The site on this SRPBCC domain-containing protein from Betaproteobacteria posed a mixed chemical problem. A binder had to accommodate charged side chains, hydrophobic patches and the exposed backbone of a strand, all close together. The structures and outcomes reported here were predicted by a structural model and have not been verified by measurement.

Target sequence: MTPTFVPETFERVMGCTAAELLAWLPRALPDAQLQTDGAGQRNVATWPQGRMELSWQPLPPRRMALLEVPQLAVRFTYTDLGDAERYRIQKRFDLQTHRGGG

Starting nanobody (VHH) sequence: QVQLQESGGGLVQPGGSLRLSCAASGFTVKEQDLYWVRQAPEKGLEWVSTIEPGGGFIYYKDSVKGRFTVSRDNAKNTLYLQMNSLKPEDAAQYYCAAAIEERLHNNLYRGQGTQVTVSS

Modelled complex:
Amino acid sequence: MTPTFVPETFERVMGCTAAELLAWLPRALPDAQLQTDGAGQRNVATWPQGRMELSWQPLPPRRMALLEVPQLAVRFTYTDLGDAERYRIQKRFDLQTHRGGG
Amino acid sequence: QVQLQESGGGLVQPGGSLRLSCAASGFTVKEQDLYWVRQAPEKGLEWVSTIEPGGGFIYYKDSVKGRFTVSRDNAKNTLYLQMNSLKPEDAAQYYCAAAIEERLHNNLYRGQGTQVTVSS
Repeated sequence: MTPTFVPETFERVMGCTAAELLAWLPRALPDAQLQTDGAGQRNVATWPQGRMELSWQPLPPRRMALLEVPQLAVRFTYTDLGDAERYRIQKRFDLQTHRGGG
Repeated sequence: QVQLQESGGGLVQPGGSLRLSCAASGFTVKEQDLYWVRQAPEKGLEWVSTIEPGGGFIYYKDSVKGRFTVSRDNAKNTLYLQMNSLKPEDAAQYYCAAAIEERLHNNLYRGQGTQVTVSS
């Protein structure tokens, strides 16, 4: 569940690989112009009113029962987007990137 | 209020040692995934080590394995990084970070960092 207030900058550990995150971005940010850096560690999503930057760093996978769960440290940075816009974007992102079972 | 404060950085010669501390408040260091990360000038953030909750695993970046040791003191709610045999490439701002699960998301908190400088 997305928090009601979404700060302009925050960080999470996501249970995914960088490749998985990149593959999800078009559906997670469907109306944005997406630009991924050549090193594949940062993406900027742009709307007419503002932008959202994602940058990430792989971490060692977590061992859970019979599985290894990938771990990715992800920084979210919003620019020129107000509280309601950040919430709406973050809610859609969270719904499209939420992964049951690990 | 989750807070992390790093200390113990400084200037050392190659081959020298430093011990970094990370004082935590607003959460219990025993119960969280904790990380050391670093950032050198003009470079991105680099993972250094992970310590899992309780008696879980400890992981190190290959280039520091055998030279760096992570530990925690649960009574002081403090995480440590013992850095031995320091090399010029270890010079960086060092941060500790904690991953804390909040409302189905694993939020990452970190402090302001402490500077480690290695020069001959």

Residues were numbered sequentially along each chain, without an antibody scheme. Initially, binder CDR3 residues Asn106 and Leu108 formed backbone hydrogen bonds with target Val13 and Glu11, while His105 engaged target Met1, Arg12 and Asp94. Binder Tyr35, Trp47 and Tyr59 covered the target's Leu59–Pro60 loop segment. Salt bridges joined binder Asp33 to target Arg62 and binder Arg110 to target Glu11.

## Mutant 1: E52D

E52D in CDR2 pushed predicted binding downward. Binder Glu52 had no stable target contact, yet the shorter aspartate left the complex without a reliable placement. The contacts did not explain the loss.

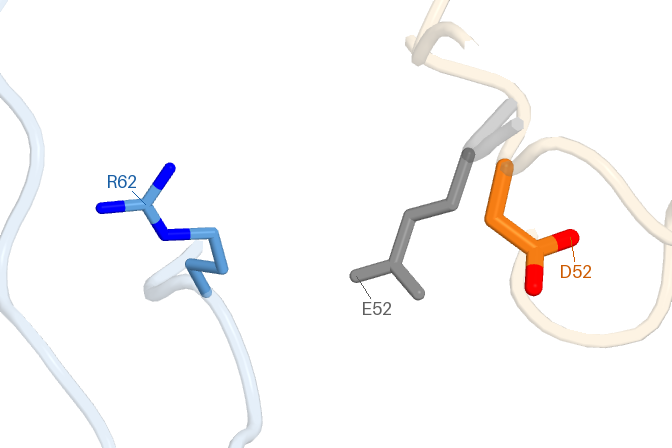
E52D beside target Arg62, with the old side chain gray, the new one orange and the target blue. The close-ups each come from a single predicted structure, whose polar contacts are dashed; some don't hold up in repeat predictions, and the text doesn't count them.

## Mutant 2: R103I

Modeling suggested that, upon R103I, the binder lost much of its affinity. Arg103 in CDR3 had only grazed target Met1 through Thr4, but the mutant could not be placed confidently. Branched isoleucine may have constrained the loop unfavorably.

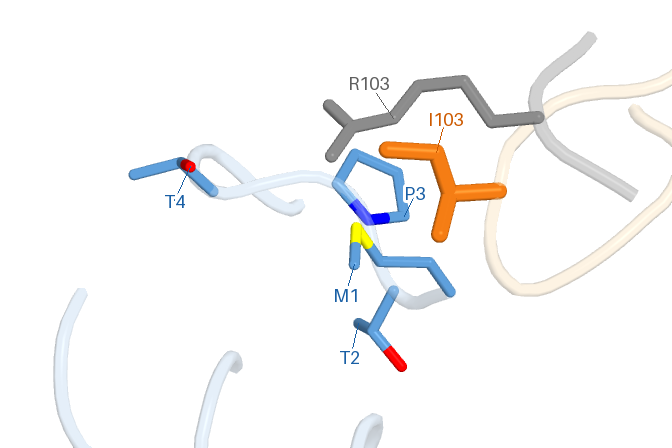
R103I overlaid on the earlier pose, with target Met1 through Thr4.

## Mutant 3: L108T

L108T was a strongly affinity-reducing change in the model. Besides its backbone bond, binder Leu108 had rested against target Glu11, Arg12 and Val13. Smaller, more polar threonine gave no dependable complex, possibly because it covered this strand poorly.

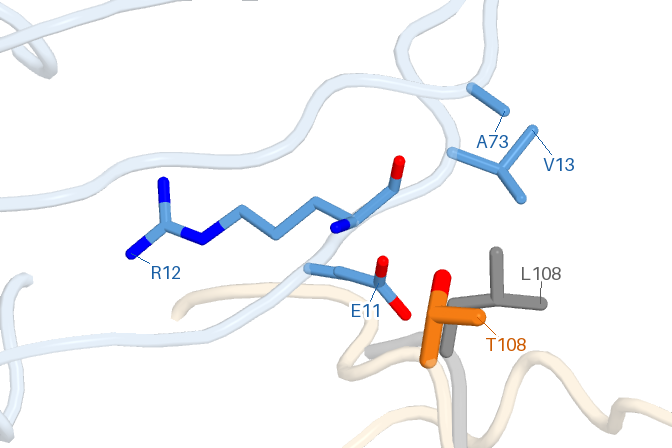
L108T overlaid on the earlier pose, with target Glu11, Arg12, Val13 and Ala73.

## Mutant 4: D33E

With D33E in CDR1, predicted affinity fell sharply. Binder Asp33 had paired with target Arg62, whereas glutamate left the binding mode uncertain. Keeping the charge on a longer side chain was evidently insufficient.

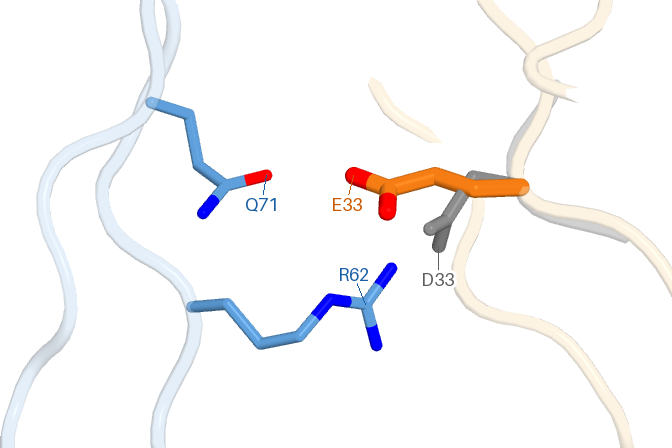
D33E overlaid on the earlier pose, with target Arg62 and Gln71.

## Mutant 5: N107Y

Computationally, the binder carrying N107Y bound more favorably than the start, and it became the working design. Asn107 in CDR3 had merely brushed target Glu11 and Arg12. Tyrosine lay against target Phe10 and Arg12 and hydrogen-bonded to the latter, a plausible use of both its ring and its hydroxyl.

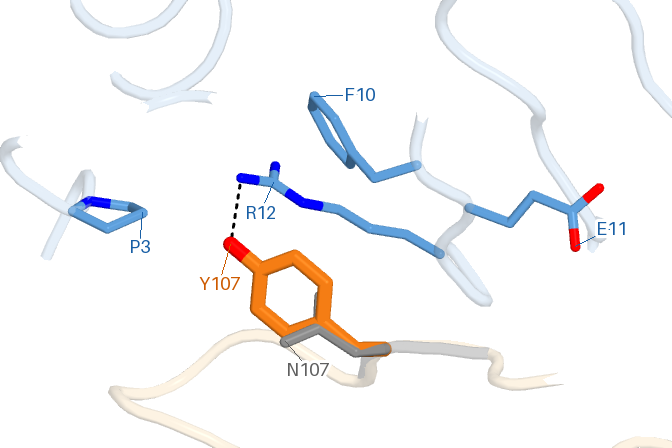
N107Y with target Pro3, Phe10, Glu11 and Arg12.

## Mutant 6: H105V

H105V pushed modeled binding downward. Binder His105 had contacted target Arg12 and Asp94, but valine reached only Arg12, and binder Tyr107 lost its hydrogen bond to that arginine. A polar ring probably suited this charged pair better.

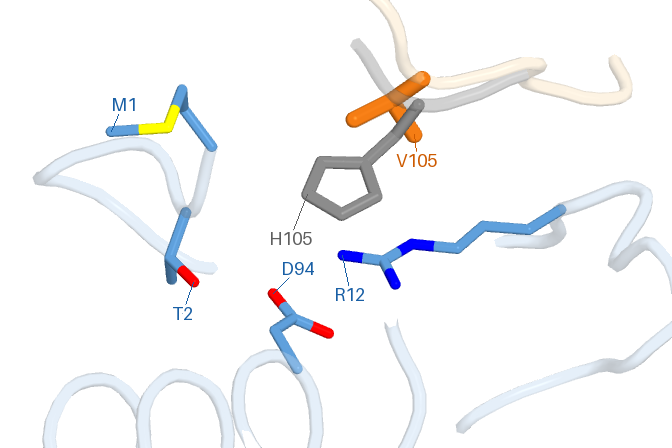
H105V with target Met1, Thr2, Arg12 and Asp94.

## Mutant 7: Y107Q

Modeling suggested a large loss of affinity upon Y107Q. Binder Tyr107 had engaged target Phe10 and Arg12, while glutamine yielded no trustworthy arrangement. Hydrogen-bonding capacity alone apparently could not replace the aromatic side chain.

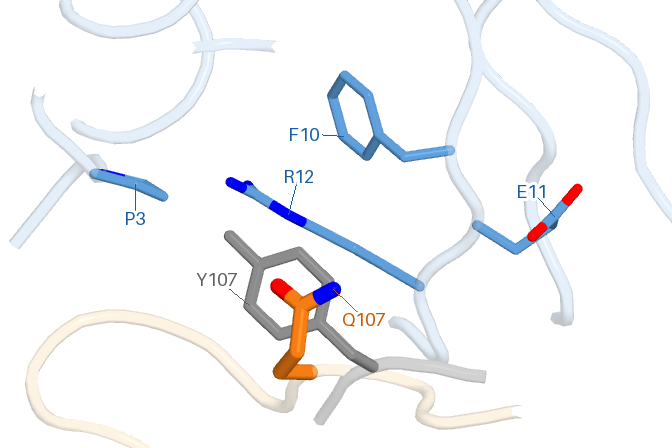
Y107Q with target Pro3, Phe10, Glu11 and Arg12.

## Mutant 8: L108H

L108H was predicted to be a strongly affinity-reducing change. The binder leucine's fit along target Glu11 through Val13 gave way to an unresolved complex. Histidine's polarity and flat shape may both have been unsuitable.

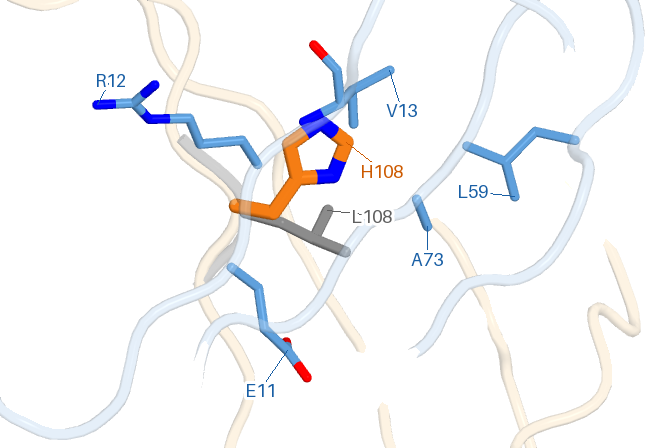
L108H overlaid on the earlier pose, with target Glu11 through Val13, Leu59 and Ala73.

## Mutant 9: Y107I

With Y107I, computed affinity fell steeply, and the binder's position became uncertain. Isoleucine lacked the ring and hydroxyl that tyrosine had presented to target Phe10 and Arg12, suggesting that hydrophobicity alone was also inadequate.

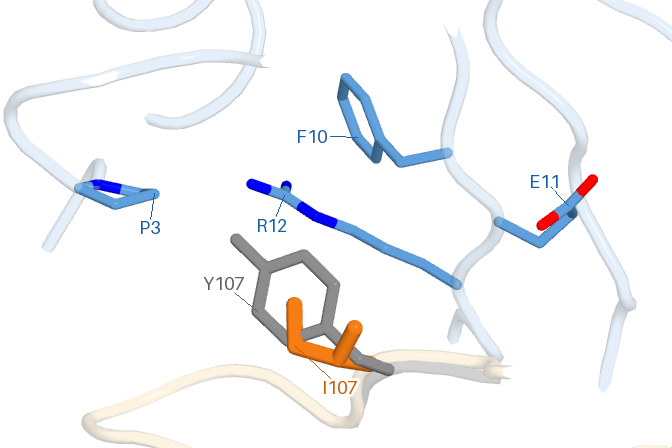
Y107I with target Pro3, Phe10, Glu11 and Arg12.

## Mutant 10: D33Y

Computationally, the binder carrying D33Y bound more favorably than the working design, and the edit was kept alongside N107Y. In the working design, binder Asp33 no longer held a steady target contact. Tyrosine settled against target Arg62, perhaps because an aromatic face can interact favorably with arginine's flat, cationic end.

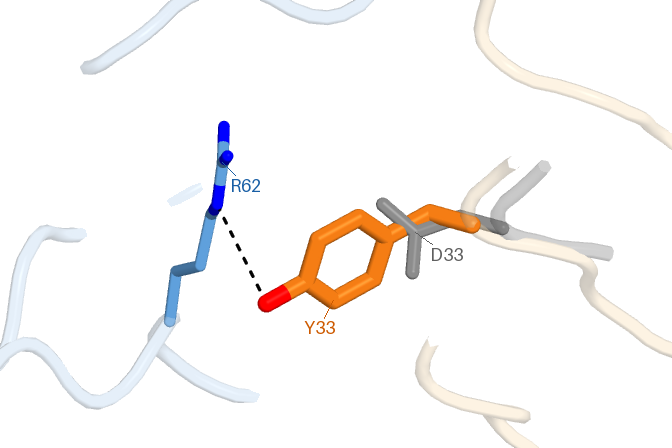
D33Y with target Arg62.

## Mutant 11: L108D

L108D drove predicted binding far downward, and no convincing complex emerged. Where binder leucine had covered target Glu11 through Val13, aspartate would have removed nonpolar surface and brought a like charge near Glu11.

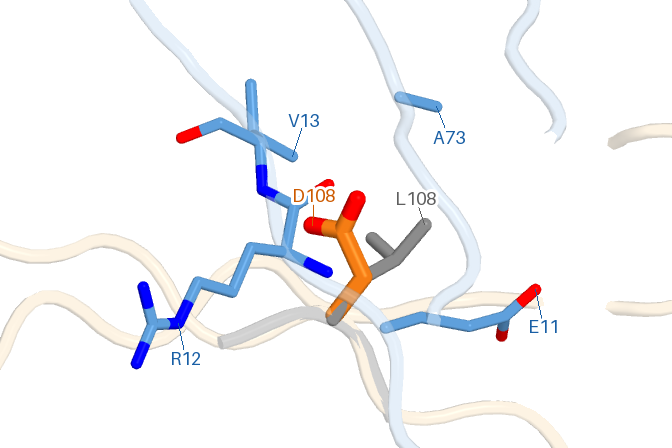
L108D overlaid on the earlier pose, with target Glu11 through Val13 and Ala73.

## Mutant 12: L108W

Modeling suggested that, upon L108W, the binder lost much of its affinity. No reliable geometry replaced leucine's contacts with target Glu11 through Val13. Although hydrophobic, tryptophan was probably too bulky to let the backbones pair.

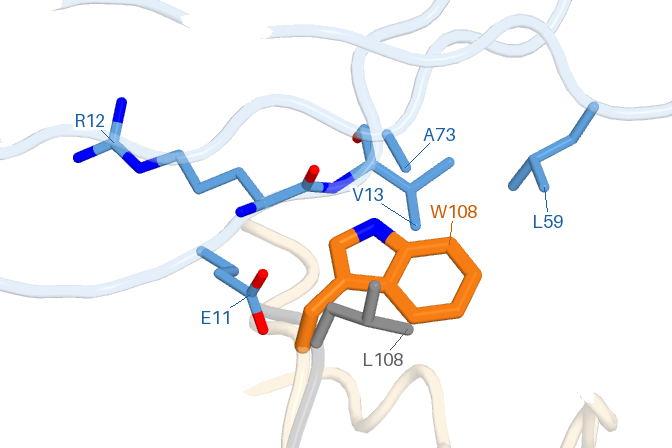
L108W overlaid on the earlier pose, with target Glu11 through Val13, Leu59 and Ala73.

## Mutant 13: R103G

R103G was an affinity-enhancing change in the model and joined the working design. Binder Arg103 had leaned on target Pro3, whereas glycine made no lasting contact, and binder Asn106 also stopped packing against target Val13. These losses did not explain the gain. Glycine may have allowed a loop conformation less accessible to arginine or isoleucine.

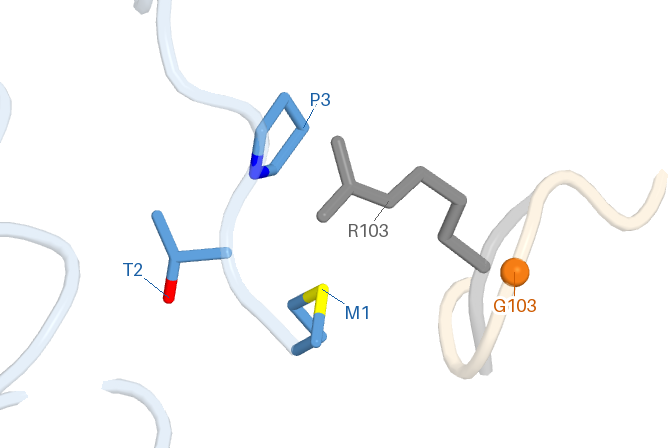
R103G with target Met1, Thr2 and Pro3.

## Mutant 14: Y33D

With the reversion Y33D, predicted affinity fell sharply. Binder Asp33 formed a salt bridge with target Arg62 in place of tyrosine's packing, and binder Trp47, Tyr59 and Asn106 gained contacts with target Gln57, Pro60 and Val13, respectively. The added contacts did not compensate, possibly because the cost of desolvating an ion pair made it less useful here than aromatic packing.

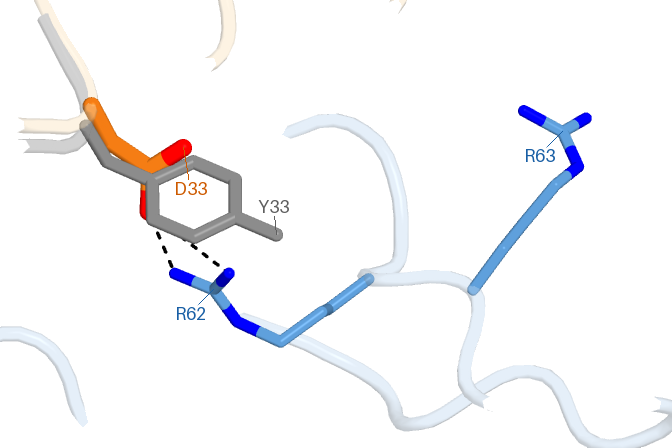
Y33D with target Arg62 and Arg63.

## Mutant 15: L108H

Computationally, the binder carrying L108H bound far less favorably than the working design. Leucine had still lain along target Glu11 through Val13, and histidine again left the complex poorly defined. D33Y+R103G had not made this edit tolerable.

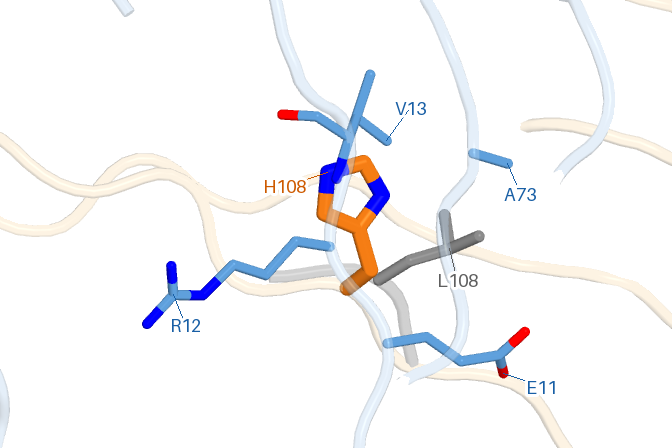
L108H overlaid on the earlier pose, with target Glu11 through Val13 and Ala73.

## Mutant 16: H105P

H105P pushed modeled binding far downward. Binder His105 had hydrogen-bonded to target Arg12 and the Met1 backbone while contacting Asp94. Proline, which cannot donate hydrogen bonds and may have distorted CDR3, gave no credible placement.

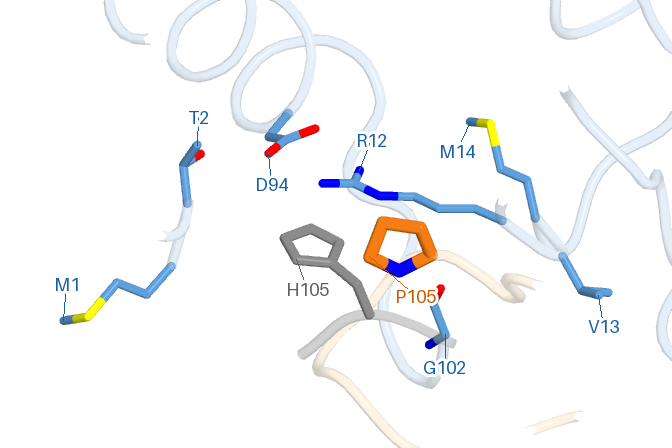
H105P overlaid on the earlier pose, with target residues including Met1, Arg12 and Asp94.

## Mutant 17: Y107I

Modeling suggested that Y107I caused a large affinity loss in this background too. Tyrosine's packing against target Phe10 and hydrogen bond to Arg12 were gone, and isoleucine only skimmed Glu11 and Arg12. Renewed packing of binder Asn106 against target Val13 did not offset this.

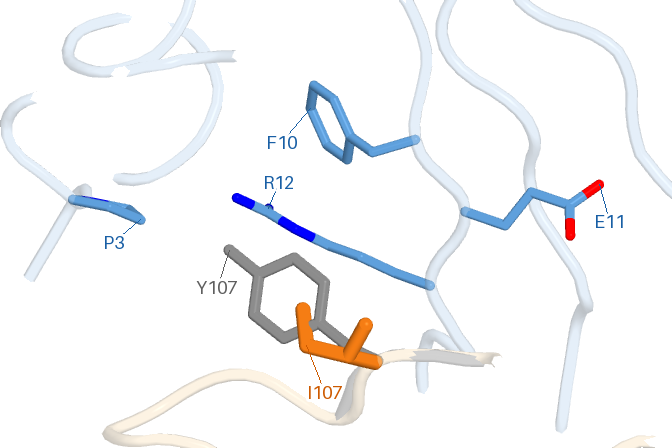
Y107I with target Pro3, Phe10, Glu11 and Arg12.

## Mutant 18: L104H

L104H was predicted to be roughly affinity-neutral and was not kept. Both side chains at this CDR3 position made only glancing contact with target Met1, consistent with a peripheral role.

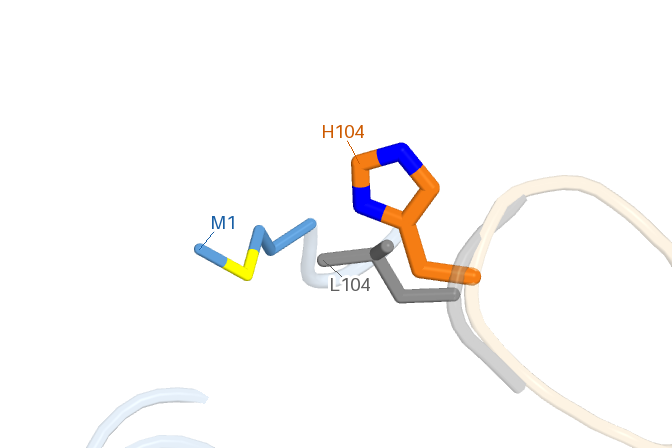
L104H with target Met1.

## The resulting design and the target's preferences

The best design overall carried D33Y+R103G+N107Y. It was predicted to bind far better than the start, with moderate confidence in the modeled interface.

Final sequence: QVQLQESGGGLVQPGGSLRLSCAASGFTVKEQYLYWVRQAPEKGLEWVSTIEPGGGFIYYKDSVKGRFTVSRDNAKNTLYLQMNSLKPEDAAQYYCAAAIEEGLHNYLYRGQGTQVTVSS

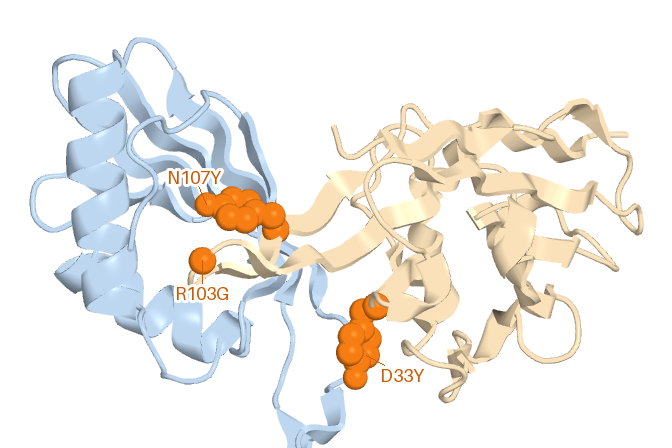
The final complex, with the target pale blue, the binder pale orange and the side chains of D33Y+R103G+N107Y as orange spheres.

The predictions favored a CDR3 that paired its backbone, through Asn106 and Leu108, with the target's Glu11–Val13 strand. Binder position 108 called for leucine's medium-sized aliphatic side chain, 107 for a hydrogen-bonding aromatic against target Phe10 and Arg12, and 105 for histidine's polar ring near target Met1, Arg12 and Asp94. Glycine was preferred at 103, while 104 accepted leucine or histidine.

Outside CDR3, the model favored tyrosine over an acid at binder position 33, facing target Arg62. Binder Tyr35 and Trp47 covered the target's Leu59–Pro60 segment, and binder Arg110 paired with target Glu11 despite nearby target Arg75, although these three positions were never varied. The predictions argued against polar, charged or oversized replacements at binder position 108, loss of the ring at 107, valine or proline at 105, isoleucine at 103 and shortening of Glu52.